Our target was a putative AraC-family transcriptional regulator from Desulfovibrionaceae, or possibly one domain of it: MHSSLIEYRHPPGLTGVELLCLSDPHFEFTSHIHDAYVFWFNGEGGERVSLRGASDILQPDSFGIVAPGEVHANHAITHFRTLESLYVDPETLQTFVQGCGGRLTGFRSRLQKDQHCRQALAFLHGVLMKTDDPFLAGEVFHEIFYLLLKRHGEAVLPEEKLRAPAKVRLAREFMHEHFAESFSLEILAEYCHCSPCHLIRLFRREMGLPPHAYLMELRLARARTLLNHGVGIGQAAQEVGLTDQSHLTRRFRTRFGLTPGQYRKQIS

Our starting point was a helical minibinder of 84 residues: MILELFAVVASFLGQFQPVLNMDPEEMYEFAWELAELIVKGVSFEEIYRRVEERSGGNPEEALEEAKEEFERAVEEIREEERRR

Here is the predicted structure of the unmutated complex.
């Protein structure tokens, strides 16, 4: 049984980005507009979309794009459907594109068939609806939204072959010093004197893994050391910048193959 | 190439999300891990072994259809990269 749910969220560490998750079998969007670019899909069920004088079904391998001021409407065609939306302010989009070294002429409003990008958007939406980590939110947004721009935006984007080992060293130094604190990707990028978009790509190229994965490795390695010294599981989670004991336990098990409690039993 | 591979991996893993029992953060990071391994030339068999470890086992038939589609998409990306 599915209950009605309408959730909006502003993810941490991102300005001008809003998420919507709607689970409502009878909710309809009559003709309307937005002040933002809207990207959406149906996680379950389906809908008919009225856009630019046409009416089409949004297919499971597709997602919708609507530019600011474009009139559109959504009508459920199944007894139950979900609607997952990403809103990006025009100013935020412009800043993002400039940070990637590009120039955007816009997105054309349409229903876009692209199964892989649609699933990437689903990952983005899922992470941004749940995470309290401003670093992860920034990373997920900048990586996946860049994919969207590259495949479906009307943008001129430069070649992605830049190398800057010094900026990556600055990023690592900052992360080693501050891993236990909550900070955004934007703060790290400012410290390194580059855009978030460039920082992520420089870091991944130099280090072989994304920045957030590296940060998590630092936190988990430190947590393991704290447990070796008899620190309680909850205290260890806080000291390494993780939300709580449950968060540490899940990530620790994934990384080391057993829970912090099991680990502590084996080494006591 | 890595972004295109990430999208293909994301689509592949999306077919197993109920079985993998991973939250979105873990799925995101796992998808990047797999994409990086593919860039390094790791075999499909090793990719599947890692997916099986995270899932605790997988439905045989659903996985086979997903594997065929996944391998086809990866090879298409590799061919496009070679033509550049």
């Amino acid at each position: 049984m599915h209950s009605s749910l309408i959730e909006y969220r502003h993810p941490p560490g991102l300005t001008g980005v809003e998420l919507l998750c709607l689970s409502d079998p009878h909710f309809e969007f009559t003709s309307h507009i937005h002040d933002a670019y809207v990207f959406w899909f149906n996680g379950e069920g389906g809908e008919r979309v009225s856009l630019r004088g046409a009416s089409d079904i949004l297919q499971p391998d597709s997602f919708g794009i609507v530019a600011p001021g474009e009139v559109h409407a959504n009508h459920a065609i199944t007894h139950f459907r979900t609607l997952e939306s990403l809103y990006v302010d025009p100013e935020t989009l412009q800043t993002f594109v400039q940070g990637c070294g590009g120039r955007l002429t816009g997105f054309r409003s349409r229903l876009q068939k692209d199964q892989h990008c649609r699933q990437a958007l689903a990952f983005l939406h899922g992470v941004l609806m749940k995470t309290d980590d401003p670093f992860l939110a920034g990373e997920v947004f900048h990586e996946i939204f860049y994919l969207l721009l590259k495949r479906h935006g009307e943008a001129v984007l430069p070649e992605e072959k830049l190398r800057a080992p010094a900026k990556v060293r600055l990023a690592r130094e900052f992360m080693h010093e501050h891993f236990a604190e909550s900070f955004s990707l934007e703060i790290l990028a400012e410290y390194c004197h580059c855009s978030p978009c460039h920082l992520i790509r420089l870091f991944r190229r130099e280090m072989g893994l994304p920045p957030h994965a590296y940060l998590m490795e630092l936190r988990l390695a430190r947590a393991r050391t704290l447990l070796n010294h008899g620190v309680g599981i909850g205290q260890a989670a806080q000291e390494v910048g993780l939300t709580d004991q449950s968060h540490l336990t899940r990530r620790f098990r994934t990384r080391f193959g057993l829970t912090p409690g099991q680990y502590r039993k084996q080494i006591s | 190439m890595i972004l295109e591979l990430f999208a293909v991996v994301a689509s592949f893993l999306g077919q197993f999300q109920p079985v993998l029992n991973m939250d979105p953060e873990e799925m995101y990071e796992f998808a990047w891990e797999l994409a990086e391994l593919i860039v390094k030339g790791v075999s499909f068999e090793e990719i599947y072994r890692r997916v099986e470890e995270r899932s605790g086992g997988n439905p045989e038939e659903a996985l086979e259809e997903a594997k065929e589609e996944f391998e086809r998409a990866v090879e298409e990306i590799r061919e496009e990269e070679r033509r550049r």

At the site, the binder's first helix lay against the target's His116, Phe123, Ile144 and Tyr146. Its second helix covered nonpolar residues, including Val127, Leu136 and Val140, and reached a charged area around Arg204 and Arg251. As we go, every residue numbered above 100 is the target's, and the rest are the binder's. All structures and effects came from comparing computed predictions, and none was measured.

We begin with Pro24→Phe, in the second helix. Upon this mutation, the complex was predicted to form more readily. Proline had rested against Gly126, Val127 and Lys130; phenylalanine kept the first two and reached Phe123. Glycine leaves room on a helix surface, and the larger ring probably filled that room while meeting an aromatic partner. This variant became the current lead.

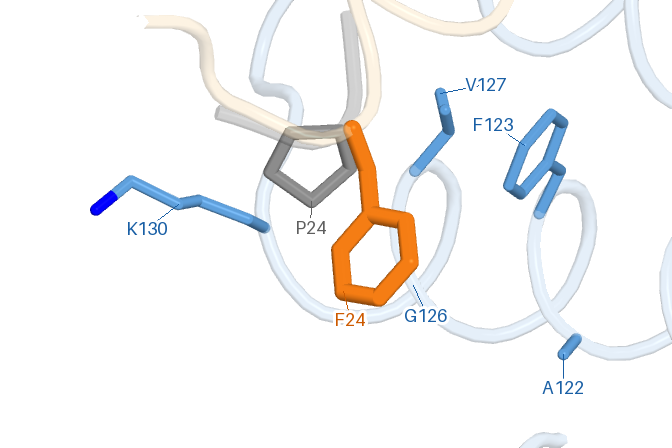
Pro24→Phe beside Phe123, Gly126 and Val127, with the old side chain gray, the new one orange and the target's residues blue. The close-ups each come from a single predicted structure, whose polar contacts are dashed; the description keeps to bonds found in a majority of the models.

Taken together, Phe24→His and Glu36→Trp gave a variant expected to bind about as tightly as the current lead. Histidine touched the same three residues as phenylalanine, suggesting that another flat ring could fit there. Farther along the helix, tryptophan settled against Gly208, which glutamate had only grazed. Neither mutation was kept.

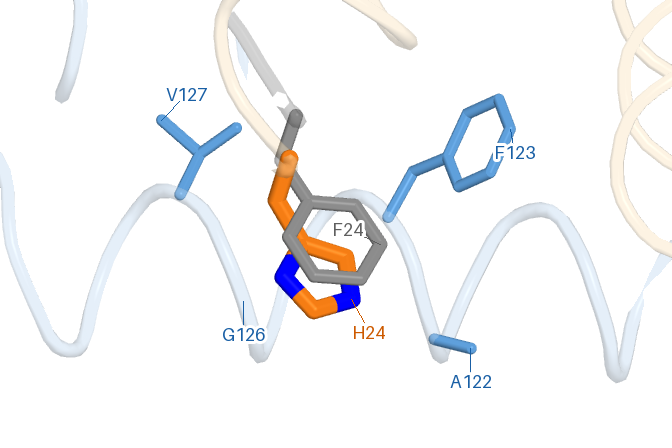
Phe24→His, with the target's Phe123, Gly126 and Val127.

For the Tyr28→Arg variant, predicted affinity fell far below that of the current lead. Tyrosine, on the second helix, had lain against Leu136, Val140 and Ile144. Arginine formed salt bridges with Glu139 and Glu143 but left Ile144, and Ser11 lost a hydrogen bond to Gln115. The salt bridges probably could not repay the cost of putting a charge in a largely nonpolar patch, and tyrosine stayed.

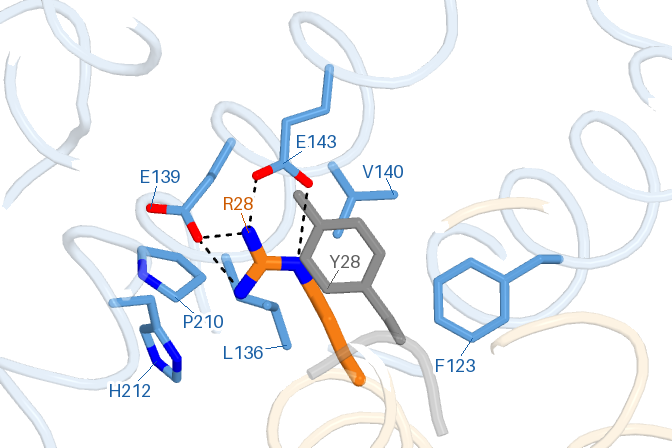
Tyr28→Arg among the target's Leu136, Glu139, Val140 and Glu143.

The next step paired Ser11→Thr with Ala73→Ser, and the computed consequence was strengthened binding. In the first helix, threonine kept serine's hydrogen bond to His116 and exchanged the one to Gln115 for packing. Its extra methyl group may have improved the fit, though the two mutations were not tested separately. Position 73, in the fourth helix, only brushed His116 before and after. Both were carried forward.

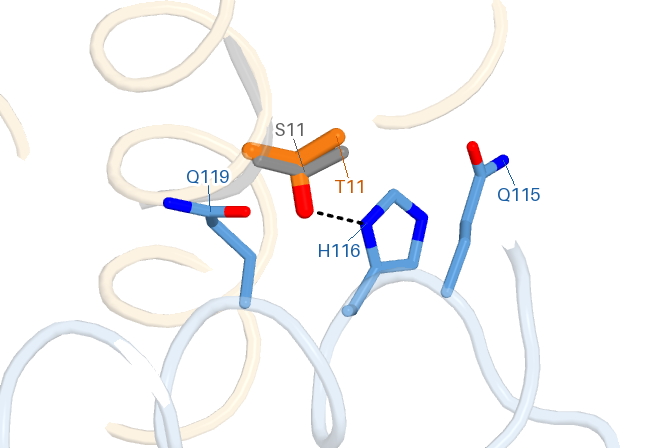
Ser11→Thr beside the target's Gln115, His116 and Gln119.

Upon Phe6→Leu, Leu13→Gln, Phe24→Trp and Arg54→Pro, the modelled complex formed less readily. Tryptophan traded Ala122 for Lys130, the smaller Leu6 nearly lost Ile144, and positions 13 and 54 gave up faint contacts. Ala7 and Thr11 both came away from His116, and proline may also have strained the third helix. No single cause could be separated out, and the set was dropped.

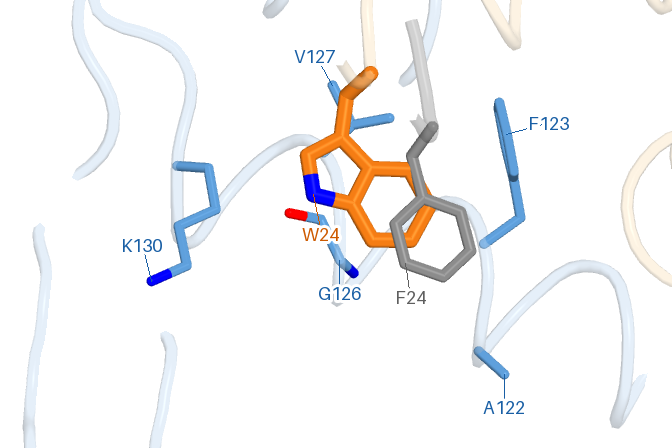
Phe24→Trp, with the target's Ala122, Phe123, Val127 and Lys130.

Taken as a pair, Phe24→Leu and Glu25→Thr were predicted to leave the binder less tightly bound than the current lead. Leucine still reached Phe123 and Gly126, but no longer Ala122 or Val127. Threonine stayed against Leu136 but could not replace glutamate's salt bridge to Arg251. Either loss could have mattered, and neither mutation was retained.

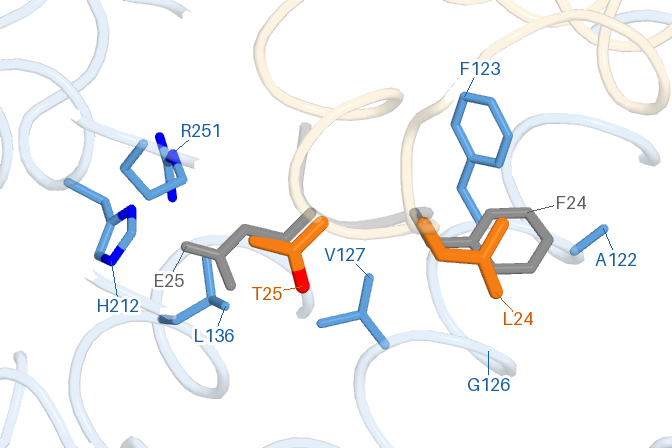
Phe24→Leu and Glu25→Thr near the target's Phe123, Val127, Leu136 and Arg251.

For the Ala10→Leu variant, computed affinity rose relative to the current lead. From the first helix, alanine had touched only Phe123, whereas leucine spanned both Phe123 and Ala120. Other contacts shifted in both directions, but the likeliest explanation was that the longer side chain filled spare nonpolar space. Leu10 joined the current lead.

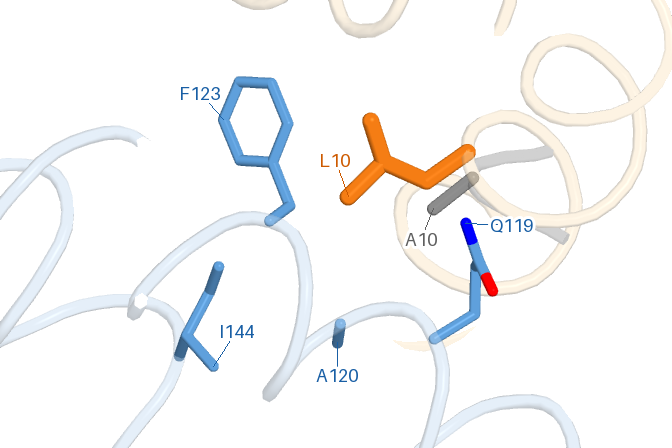
Ala10→Leu beside the target's Ala120 and Phe123.

Then came Val8→Ser, Asp23→Gln, Glu29→Asn and Glu36→Thr, whose predicted consequence was weakened binding. Serine largely gave up valine's contact with His116, while position 36 remained marginal. Two salt bridges disappeared, Asp23 to Arg250 and Glu29 to Arg251, although Asn29 gained a hydrogen bond to His212. Neutral amides were plausibly poorer partners for those adjacent arginines. The current lead stood.

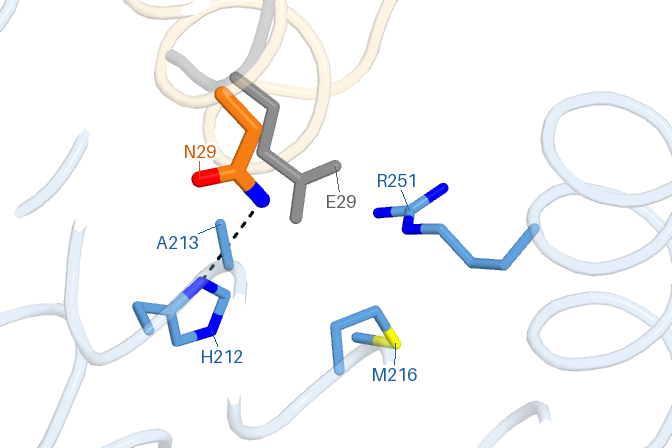
Glu29→Asn, with the target's His212, Ala213 and Arg251.

Upon Leu3→Glu and Glu69→Ala, the complex was expected to form about as readily as before. In the first helix, Glu3 kept leucine's contacts with Tyr146 and Leu147 and gained salt bridges to Arg201 and Arg204. It also left Glu143 and approached the like charge of Glu160, so gains and costs may have cancelled. Position 69 lost only a glancing contact with Gln115. Neither mutation went forward.

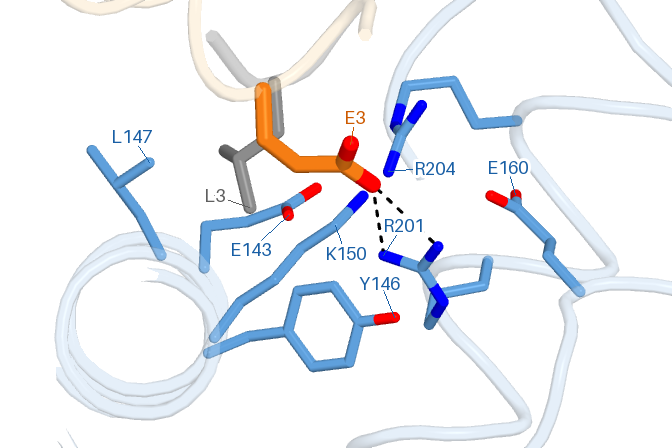
Leu3→Glu among the target's Tyr146, Leu147, Glu160, Arg201 and Arg204.

Taken alone, the Gly14→Ser variant was predicted to bind about as tightly as the current lead. Serine rested against Gln119, which glycine had scarcely reached from the first helix. That small added contact apparently counted for little, and glycine stayed.

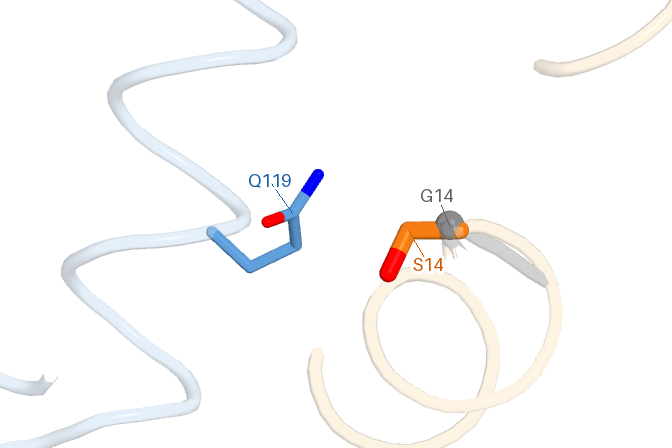
Gly14→Ser beside the target's Gln119.

For the variant combining Asp23→Tyr, Phe24→Glu, Glu36→Met and Ser73→Lys, modelled affinity fell. Tyr23 lay against Arg250 without aspartate's salt bridge, and Lys73 against His116 without the hydrogen bond that serine had by then acquired. Met36 added packing around Gly208. Glu24 paired with Lys130 but put a charge against Phe123 and Val127, probably a poor exchange for an aromatic ring. All four were set aside.

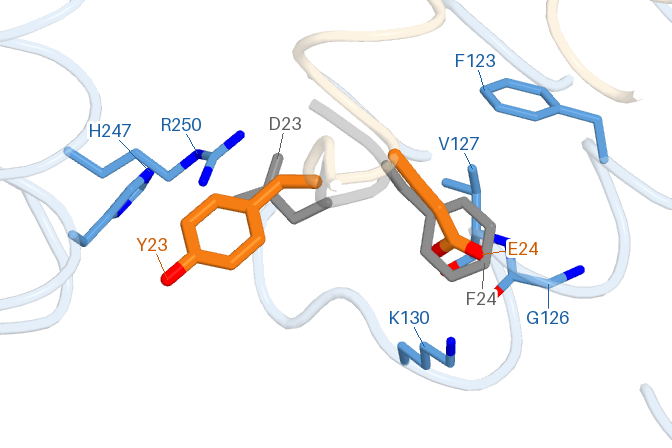
Phe24→Glu and Asp23→Tyr, with the target's Phe123, Val127, Lys130 and Arg250.

The following step combined Met22→Leu, Trp32→Leu, Glu52→Leu and Ile77→Val, and the expected consequence was strengthened binding. In the second helix, Leu32 kept tryptophan's contact with Pro210 but gave up Glu143 and Arg204. Position 22 still only grazed Arg250, and positions 52 and 77 had no lasting target contact. Elsewhere, Glu4 gained packing with Leu147 and a salt bridge to Lys150, and Glu29 a hydrogen bond to His212. Shedding bulk may have let the binder settle differently, but the contacts did not single out a cause. All four entered the current lead.

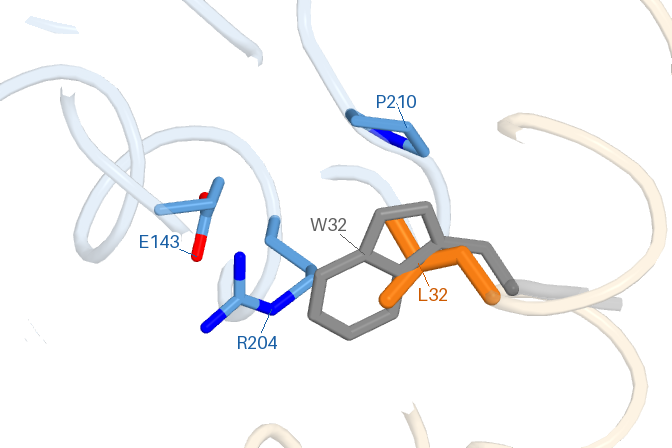
Trp32→Leu near the target's Glu143, Arg204 and Pro210.

Upon Leu3→Glu, Leu10→Pro, Phe24→Pro and Ser73→Ala, the complex was predicted to form far less readily. Glu3 paired with Arg201 but sat near the like charge of Glu143. Position 10 lost Ala120, position 24 lost Phe123 and Lys130, and position 73 lost its hydrogen bond to His116. Proline lacks the backbone hydrogen that helps hold a helix together, so Pro10 may also have distorted the first helix. None was kept.

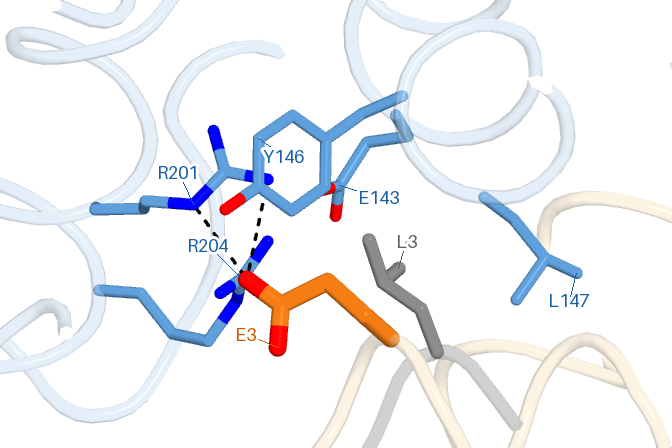
Leu3→Glu, with the target's Glu143, Tyr146 and Arg201.

On its own, Ile2→Asp gave a variant computed to bind about as tightly as the current lead. Near the binder's amino terminus, packing against Arg204 became a salt bridge, while Glu25 and Glu29 lost their hydrogen bonds to His212. It looked like an even trade, and isoleucine remained.

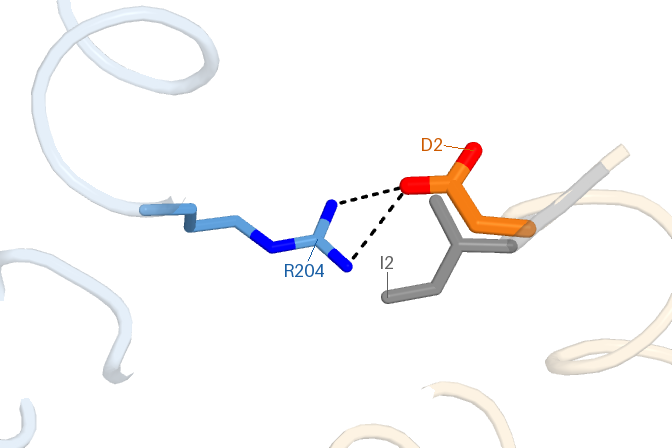
Ile2→Asp beside the target's Arg204.

For the variant with Asn21→Glu and Glu26→Gln, predicted affinity stayed roughly level. In the loop before the second helix, position 21 lost its backbone hydrogen bond to Arg250. Gln26 gave up a salt bridge to that arginine but still touched Arg251 and hydrogen-bonded to Thr254. The lost links seemed dispensable, perhaps because Asp23 still engaged Arg250. The current lead was unchanged.

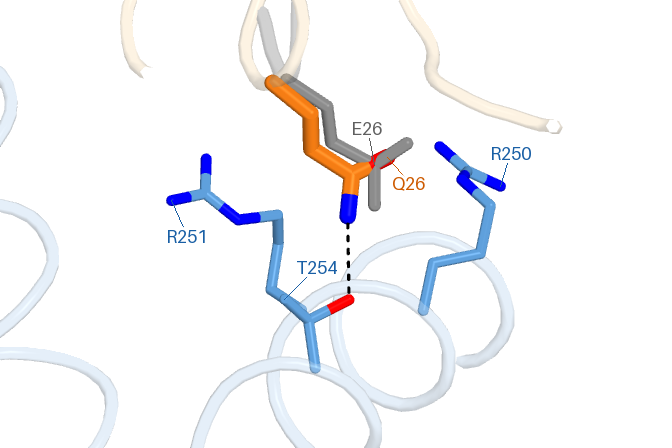
Glu26→Gln near the target's Arg250, Arg251 and Thr254.

The modelled consequence of Glu80→Gln was essentially preserved binding. Glutamate had reached from the fourth helix to pair with Arg151, whereas glutamine made no lasting contact. Salt bridges exposed to water often contribute little, which may have been the case here. The mutation was not adopted.

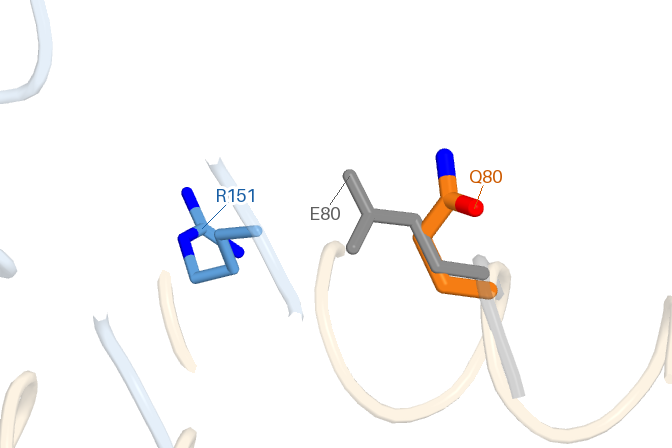
Glu80→Gln, with the target's Arg151.

Upon Leu3→Lys, the complex was expected to form less readily. Lysine kept leucine's contacts with Tyr146 and Leu147 and made a salt bridge with Glu143, but it brought a positive charge close to Arg201 and Arg204. That repulsion probably outweighed the new pairing, and leucine stayed.

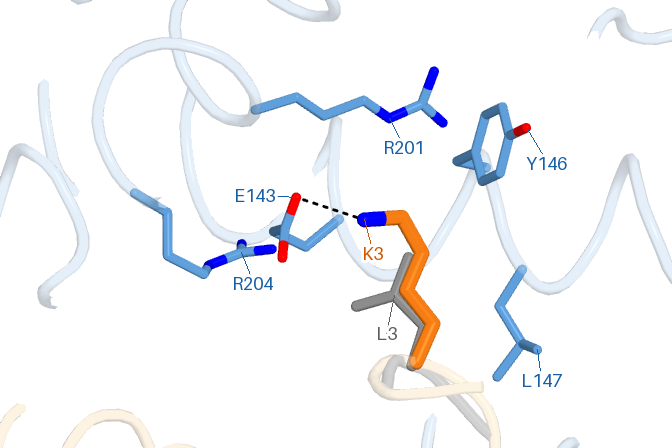
Leu3→Lys among the target's Glu143, Tyr146, Arg201 and Arg204.

The best design overall therefore carried Ala10→Leu, Ser11→Thr, Met22→Leu, Pro24→Phe, Trp32→Leu, Glu52→Leu, Ala73→Ser and Ile77→Val. It was predicted to bind far better than the starting design, with a confidently modelled interface.

Its sequence was: MILELFAVVLTFLGQFQPVLNLDFEEMYEFALELAELIVKGVSFEEIYRRVLERSGGNPEEALEEAKEEFERSVEEVREEERRR

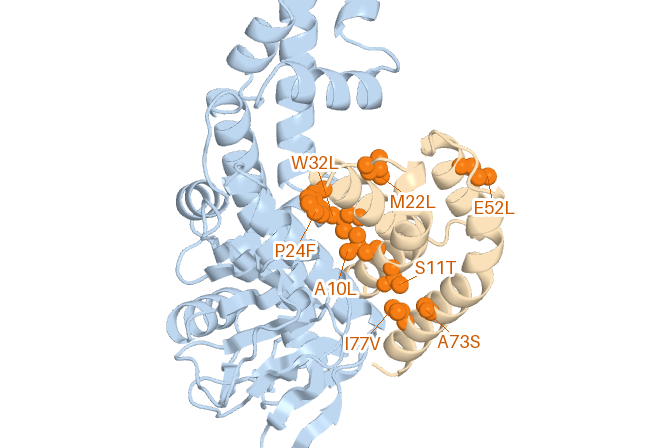
The whole final complex, with the target pale blue, the binder pale orange and the side chains that differ from the start as orange spheres.

So what did this target want from a binder? The predictions favored nonpolar cover around its Phe123: leucine at binder position 10, a ring such as phenylalanine at 24 over Gly126 and Val127, and tyrosine rather than arginine at 28. Beside His116 they favored small hydroxyl-bearing residues, Thr11 and Ser73, which arrived as a pair. Leu32 against Pro210 likewise had support only as part of a group. Facing Arg250 and Arg251, they favored keeping acids at 23, 25 and 29, though that evidence also came from combined mutations; the charges at 26 and 80 appeared dispensable.

The predictions argued against arginine at 28 and lysine at 3 and, less directly, against a charge at 24, smaller side chains at 6 and 8, or proline within the first helix. Above all, they favored filling the target's nonpolar surface over trading it away: no step that replaced a nonpolar or aromatic side chain with a salt-bridging one improved predicted binding.